The target is an N-acetyltransferase domain-containing protein.

Target sequence: MGDLEIRPTTAEDIPAVVAMLADDPLGARRESPDDLGPYLAAFERLRVDPNQHLVVAVRDGRVVGTLQLTIVPGLSRRGATRSIVEGVRIHRDERGGGLGTQLIEWAIDESRRQNCHLVQLTSDKTRTDAHRFYERLGFEASHTGFKLQL

Starting minibinder sequence: SSNLEIFEFKNALLVRLDDKVVIIDKKTVFLSVGNKPYFLPNDDPELKSIVDKFLKYVEGGEATEEIAEEFMRQVLDFAKRQ

Computed backbone of the complex, before any changes:
């Protein structure tokens, strides 16, 4: 059994990360894994941002998971900082094996290290398995999310 | 250690030197300098000439740090005239 490593994403990881983003029904409609330019440009902007933590989970030299953690300083609540988790994907071959828990626990631990008082995320309303997963980890579906397409 | 990094992907090239990044694909040349992004059209004849010259050095294994510095200076000069 190979040990799991969670580490910062490198440029060489991007093809594998994008493939995982595209490997699901919603992602397949909106991702373009054969067109890496936009992803690389976004990655380079994330890489140098101290409030952006794009990570990969690696097992046996292979990227098997990814997560993006954004640190959000705020003025309200006496300057409280929060974090936002996005882009959680698990390689198809690793689903159901506890990797998702390890990734989210990493994000929670990193949020504590960053002095965040709150970790938040949103999940598509149709992903009921994901909703149950986050609830088991202690997340509460307490707010409504609104999106405006621009 | 070298500050120059070149990453070759199937449909894109990423070049990183110090605080500058250039990403080349079929449609755009992305430039970032100190986190300031520029999105440039890859079909402009002047920009295409600058890029094609640099790509020949990359293909020949001859893209030194000095060559990459000059390449990035030319891309930035082009970007600022836009």
């Amino acid at each position: 059994m190979g040990d799991l490593e969670i580490r910062p994403t490198t440029a060489e990881d991007i093809p594998a990360v994008v493939a995982m983003l595209a490997d699901d029904p919603l992602g397949a409609r909106r991702e373009s894994p054969d067109d890496l330019g936009p992803y690389l440009a976004a990655f380079e902007r994330l890489r140098v941002d101290p409030n952006q933590h794009l990570v990969v989970a690696v097992r046996d030299g292979r990227v098997v998971g990814t997560l993006q953690l954004t640190i959000v300083p705020g003025l309200s609540r006496r300057g409280a900082t929060r974090s936002i988790v996005e882009g959680v994907r698990i390689h198809r071959d690793e689903r159901g094996g506890g990797l998702g828990t390890q990734l989210i626990e990493w994000a929670i631990d990193e949020s504590r290290r960053q002095n965040c008082h709150l970790v938040q995320l949103t999940s598509d309303k149709t992903r009921t398995d994901a909703h149950r997963f986050y609830e088991r980890l202690g997340f509460e579906a307490s707010h409504t999310g609104f999106k405006l397409q621009l | 250690s070298s500050n120059l990094e070149i990453f070759e992907f199937k449909n894109a090239l990423l070049v990183r030197l110090d605080d500058k990044v250039v990403i080349i694909d079929k449609k755009t040349v992305f430039l970032s300098v100190g986190n300031k992004p520029y999105f440039l059209p890859n079909d402009d004849p002047e920009l295409k000439s600058i890029v094609d010259k640099f790509l020949k050095y990359v293909e020949g294994g001859e893209a030194t740090e000095e060559i990459a510095e000059e390449f990035m200076r030319q891309v930035l000069d082009f970007a600022k005239r836009q």

All structures and binding changes described here are computed predictions, not laboratory measurements.

## Variant 1: Arg16Met

Arg16, on the binder's second strand, forms a salt bridge with target Glu44 and rests against the like-charged target Arg47. The predicted effect of Arg16Met on binding is unfavorable, and the starting design remains the parent. Methionine only grazes Arg47, and binder Leu14 loses its packing on target Leu40 and Glu44. The salt bridge probably outweighs any repulsion between the arginines.

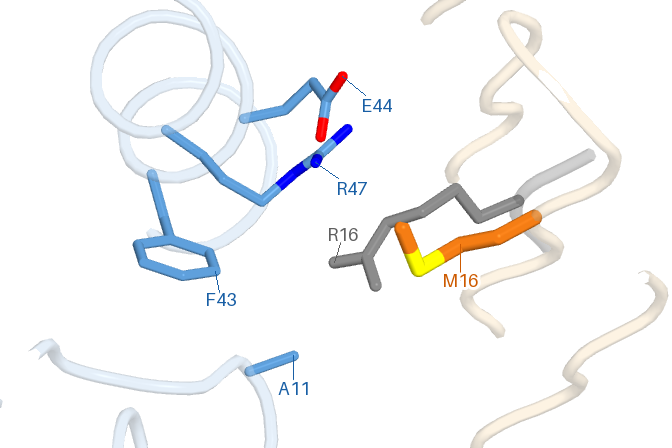
Arg16Met, with the old side chain in gray, the new one in orange and target residues, including Glu44 and Arg47, in blue. In every panel, a dashed line is a polar contact in that particular model; the text goes by what most predictions agree on, which may be fewer bonds.

## Variant 2: Arg16Asp and Asn35Val

Arg16Asp reverses the charge facing target Glu44, while Asn35Val replaces a binder loop residue that brushes target Val48. Relative to the parent, the pair is predicted to weaken association greatly. The binder cannot be placed reliably on the target. Repulsion between aspartate and Glu44 is plausible, but the two mutations' effects cannot be separated.

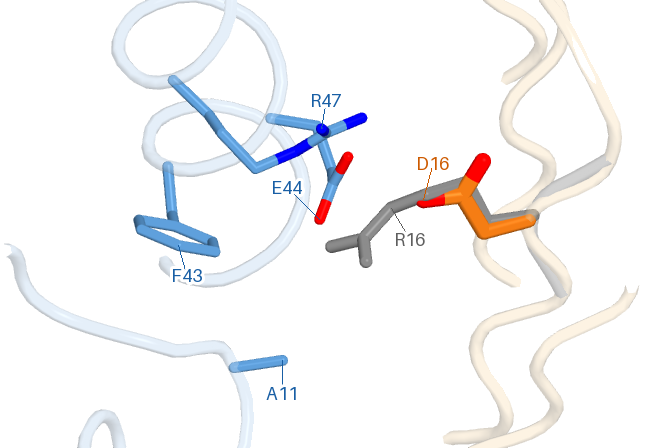
Arg16Asp, superimposed on the parent's pose, near target Glu44 and Arg47.

## Variant 3: Phe9Tyr

Phe9, on the binder's first strand, sits in a nonpolar patch formed by target Ala11, Pro15, Leu36 and Leu40. Given Phe9Tyr, binding is expected to be sharply diminished. No dependable bound arrangement emerges, though the added hydroxyl may be too bulky or too polar for this patch.

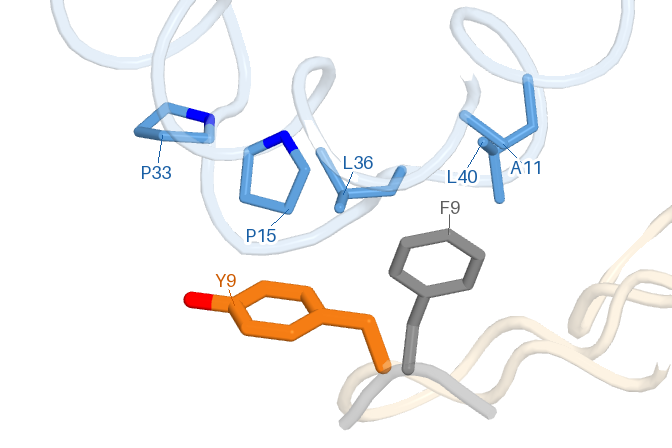
Phe9Tyr among target Ala11, Pro15, Leu36 and Leu40.

## Variant 4: Arg16Val

Arg16Val puts a short, branched side chain where the binder meets target Glu44 and Arg47. Predicted affinity falls below the parent's. Valine makes no lasting target contact, and binder Phe7 and Leu14 lose packing. A new salt bridge from binder Lys10 to target Asp34 apparently cannot compensate.

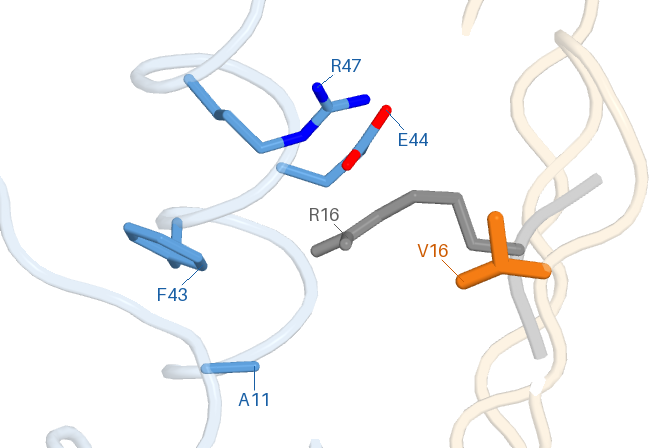
Arg16Val opposite target Glu44 and Arg47.

## Variant 5: Ile23Val and Asn35Arg

Ile23, on the binder's third strand, lies against target Leu40 and Ala41, while binder Asn35 hardly reaches target Val48. The modelled consequence of Ile23Val with Asn35Arg is strengthened binding, and this variant becomes the parent.

Val23 packs against target Gly37 and Leu40, and Arg35 contacts Val48 and forms a salt bridge with target Asp49. Binder Pro37 also gains contact with target Arg45. The new charge pair, the fit of the smaller valine against the target helix, or both could be responsible.

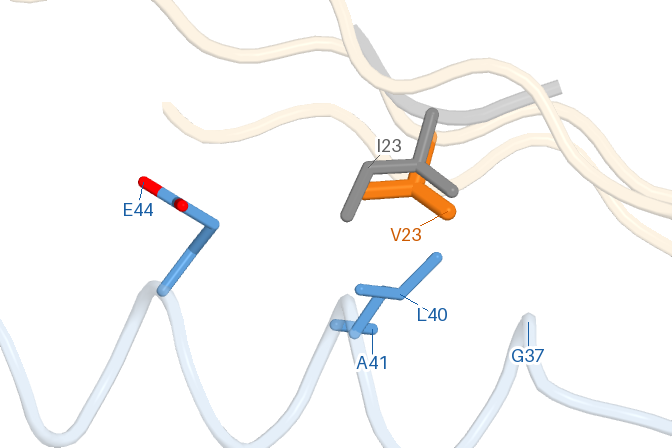
Ile23Val beside target Gly37, Leu40, Ala41 and Glu44.

## Variant 6: Ala12Leu

Ala12, on the binder's second strand, lightly touches target Gly37 and Leu40. The prediction for Ala12Leu is strongly unfavorable. With no reliable complex there are no contacts to compare, but leucine may need more room than the target helix leaves here.

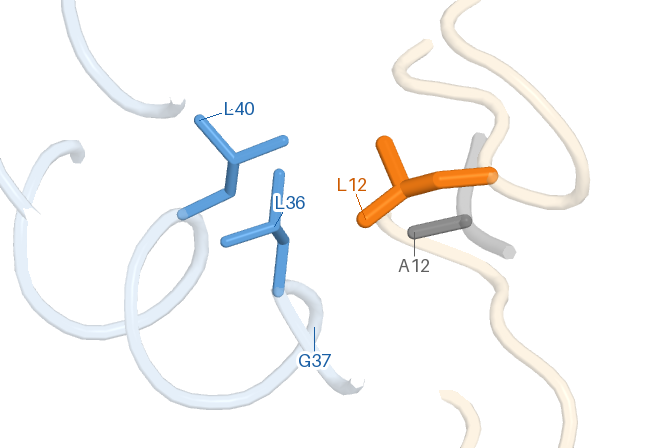
Ala12Leu facing target Leu36, Gly37 and Leu40.

## Variant 7: Arg16Val

In the current parent, binder Arg16 packs against target Glu44 and Arg47 and keeps its salt bridge to Glu44. Relative to this parent, Arg16Val greatly weakens the computed association. Valine scarcely reaches either residue, suggesting that the mutations at binder positions 23 and 35 have not made the bridge dispensable.

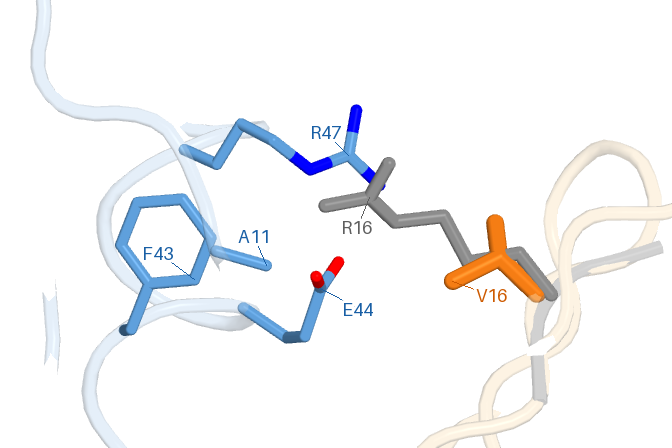
Arg16Val with target Ala11, Phe43, Glu44 and Arg47.

## Variant 8: Ser32Arg

Ser32, on the binder's fourth strand, has no consistent contact with the target. Given Ser32Arg, improved binding is expected, and the mutation is carried forward. Arg32 forms a salt bridge with target Glu44, hydrogen-bonds to its backbone and lies against target Val48. Binder Leu14 also regains contact with target Leu40. Arginine's reach and charge appear to gain more than its closeness to the positive target Arg47 costs.

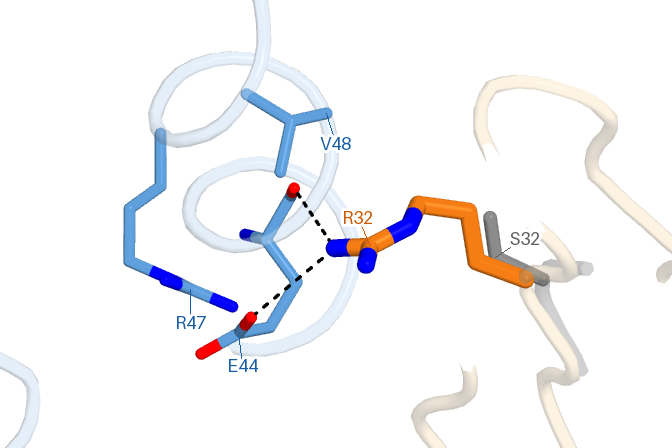
Ser32Arg near target Glu44, Arg47 and Val48.

## Variant 9: Arg16Glu

Binder Arg16 now shares target Glu44 with binder Arg32 and still adjoins target Arg47. With Arg16Glu, predicted affinity drops far below the parent's. Glutamate does form a salt bridge with Arg47, but the bridge from position 16 to Glu44 is gone, and binder Phe7 loses contact with target Ala11. Of the two opposite charges on this helix, Glu44 seems the more valuable partner.

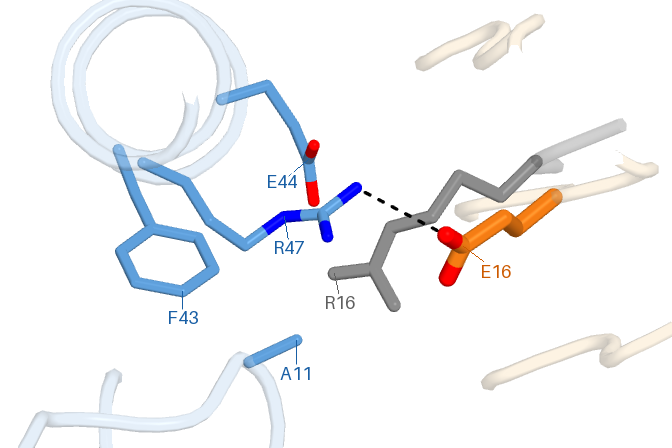
Arg16Glu beside target Glu44 and Arg47.

## Variant 10: Phe9Tyr

Binder Phe9 still contacts target Ala11, Pro15, Leu36 and Leu40. The computed consequence of Phe9Tyr in this parent is weakened binding. Tyrosine keeps Pro15 and Leu36 but loses Ala11 and Leu40, as if the ring shifts to accommodate its hydroxyl.

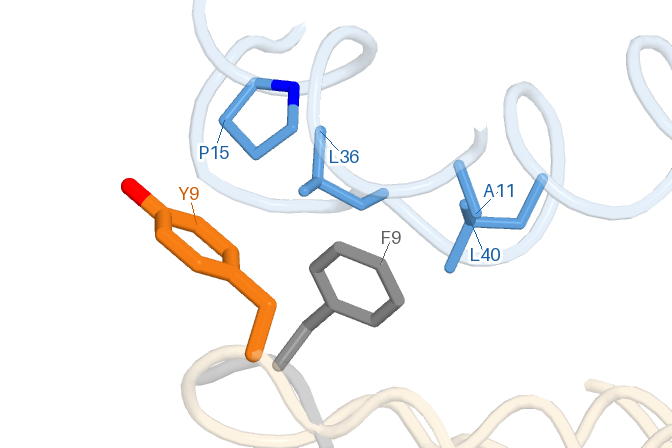
Phe9Tyr with target Ala11, Pro15, Leu36 and Leu40.

## Variant 11: Phe9Trp

Phe9Trp enlarges the binder ring that rests on target Ala11, Pro15, Leu36 and Leu40. Its predicted effect on binding is unfavorable. Tryptophan touches the same residues, so the contacts do not explain the loss. Together with the tyrosine results, this suggests a patch sized for phenylalanine.

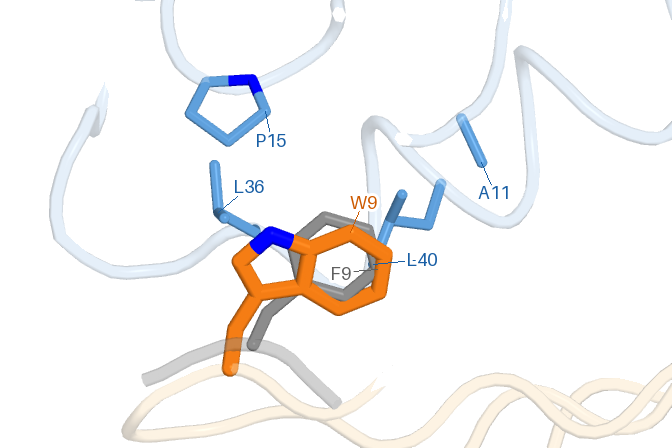
Phe9Trp among target Ala11, Pro15, Leu36 and Leu40.

## Variant 12: Arg16Val and Phe39Pro

Arg16Val replaces a salt-bridge partner of target Glu44, and Phe39Pro replaces a residue on the binder's fifth strand that skims target Arg45. Relative to the parent, the modelled association is much weaker. Neither new residue holds a target contact, and binder Phe7 and Leu14 lose some packing. Proline may disturb the strand, but Arg16Val alone is unfavorable in earlier parents, so proline's share is unknown.

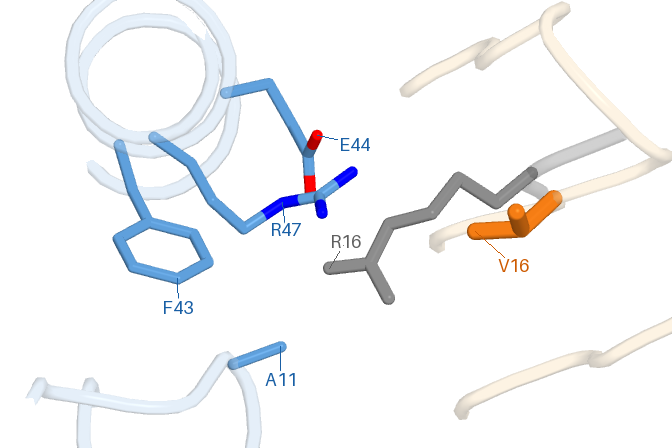
Arg16Val near target Glu44 and Arg47.

## Variant 13: Arg16Tyr

Arg16Tyr exchanges the binder arginine contacting target Glu44 and Arg47 for a neutral hydrogen-bond donor. Given this mutation, diminished binding is expected. Tyrosine packs against Glu44 and hydrogen-bonds to it, while binder Phe7 and Leu14 again lose contacts. A neutral hydrogen bond appears to be an incomplete substitute for the charge pair.

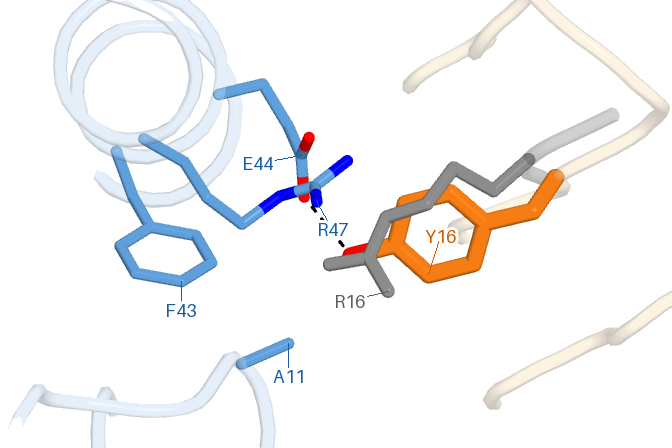
Arg16Tyr facing target Glu44 and Arg47.

## Variant 14: Arg35Phe

Binder loop residue Arg35 forms a salt bridge with target Asp49. With Arg35Phe, predicted affinity is about the same, and the parent keeps its arginine. Phenylalanine packs against target Val48 instead, and this nonpolar contact may offset the lost bridge.

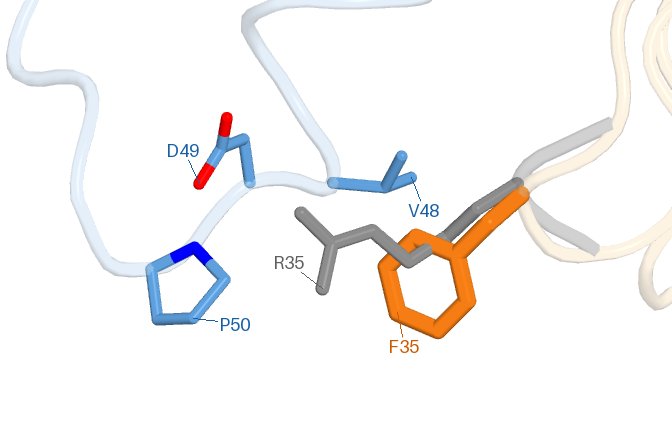
Arg35Phe beside target Val48, Asp49 and Pro50.

## Variant 15: Arg35Leu

Arg35Leu replaces the same binder partner of target Asp49 with an aliphatic side chain. The predicted consequence is roughly preserved binding, and the parent is unchanged. Leucine also settles against target Val48, suggesting that packing and charge pairing serve about equally well here.

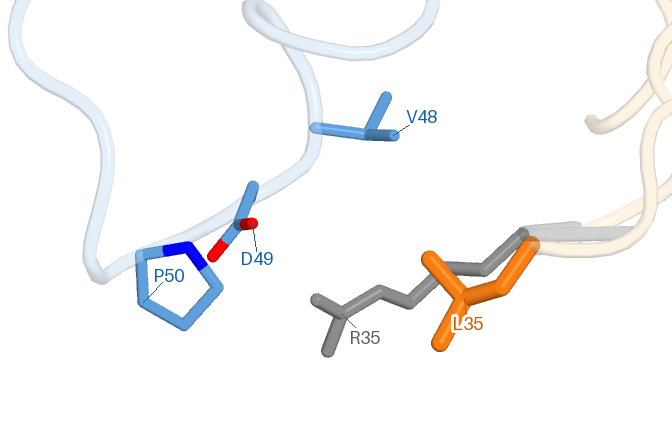
Arg35Leu near target Val48, Asp49 and Pro50.

## Variant 16: Phe39Tyr

Binder Phe39 makes only glancing contact with target Arg45. The computed effect of Phe39Tyr on binding is favorable, and this variant becomes the parent. Tyrosine forms a hydrogen bond with Arg45. The added hydroxyl probably helps because it finds a polar partner, which the patch around binder position 9 does not offer.

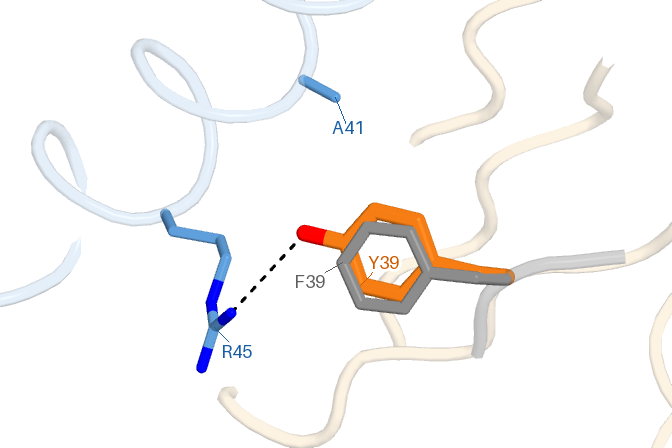
Phe39Tyr with target Ala41 and Arg45.

## Variant 17: Arg16Met

In the new parent, binder Arg16 still pairs with target Glu44 and rests against target Arg47. Relative to this parent, Arg16Met is predicted to weaken association. Methionine only brushes those residues, and binder Phe7 and Leu14 lose contact with target Ala11 and Leu40, respectively. A long side chain without positive charge again seems insufficient.

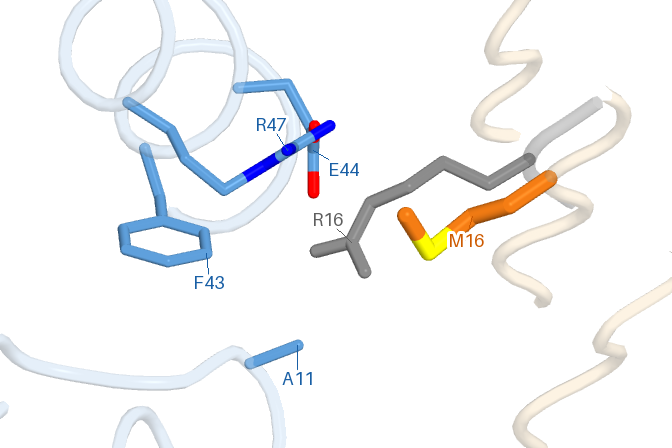
Arg16Met opposite target Glu44 and Arg47.

## Variant 18: Phe30Tyr

Phe30, on the binder's fourth strand, lies against target Ala41 and Arg45. Given Phe30Tyr, binding is expected to be greatly diminished. Tyrosine keeps both partners, so its own contacts do not explain the result. Elsewhere, binder Leu14, Arg35 and Pro37 lose packing on target Leu40, Asp49 and Arg45, respectively, although Arg35 gains a hydrogen bond to the backbone of target Val48. The hydroxyl may shift how the binder sits.

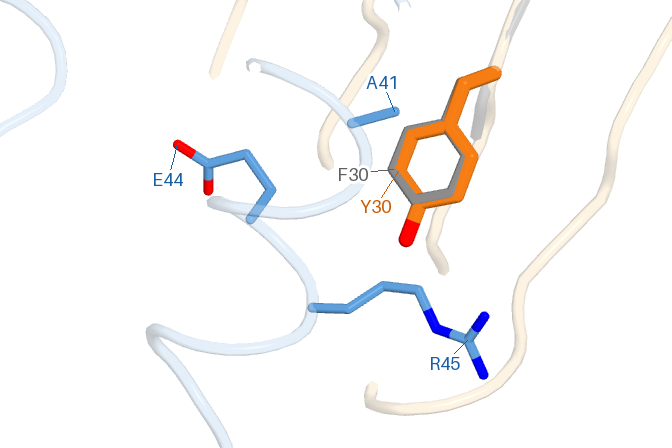
Phe30Tyr beside target Ala41, Glu44 and Arg45.

## Best design and target preferences

The best design is variant 16, which carries Ile23Val, Ser32Arg, Asn35Arg and Phe39Tyr. Its predicted binding is far better than the starting design's, and its interface is modelled with confidence.

Final sequence: SSNLEIFEFKNALLVRLDDKVVVIDKKTVFLRVGRKPYYLPNDDPELKSIVDKFLKYVEGGEATEEIAEEFMRQVLDFAKRQ

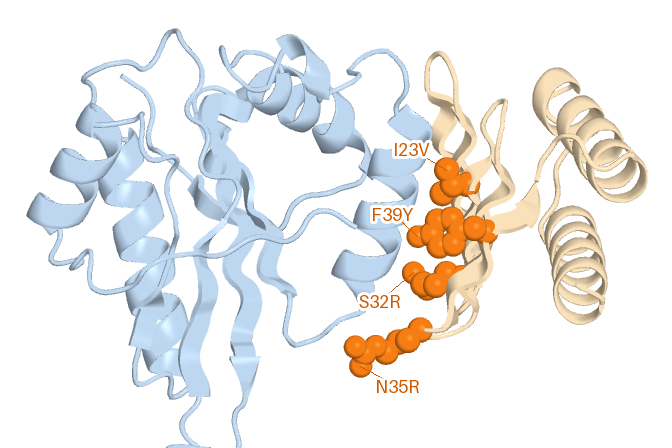
The final complex, with the target in pale blue, the binder in pale orange and side chains that differ from the start as orange spheres.

The predictions favor a binder whose strands cover the target's nonpolar patch and pair with the charged residues along the adjoining helix. Target Glu44 is best served by arginines at binder positions 16 and 32, despite nearby target Arg47. The patch favors phenylalanine at binder position 9, supported by nonpolar contacts from binder Phe7, Leu14 and Val23.

Around target Arg45, the preferred binder residues are phenylalanine at position 30 for packing and tyrosine at position 39 for hydrogen bonding. Binder position 35 is more tolerant, with arginine reaching target Asp49, or phenylalanine or leucine covering target Val48.

In the binder, the predictions argue against neutral or acidic residues at position 16, leucine's bulk in place of Ala12, tryptophan at position 9, and a ring hydroxyl at position 9 or 30.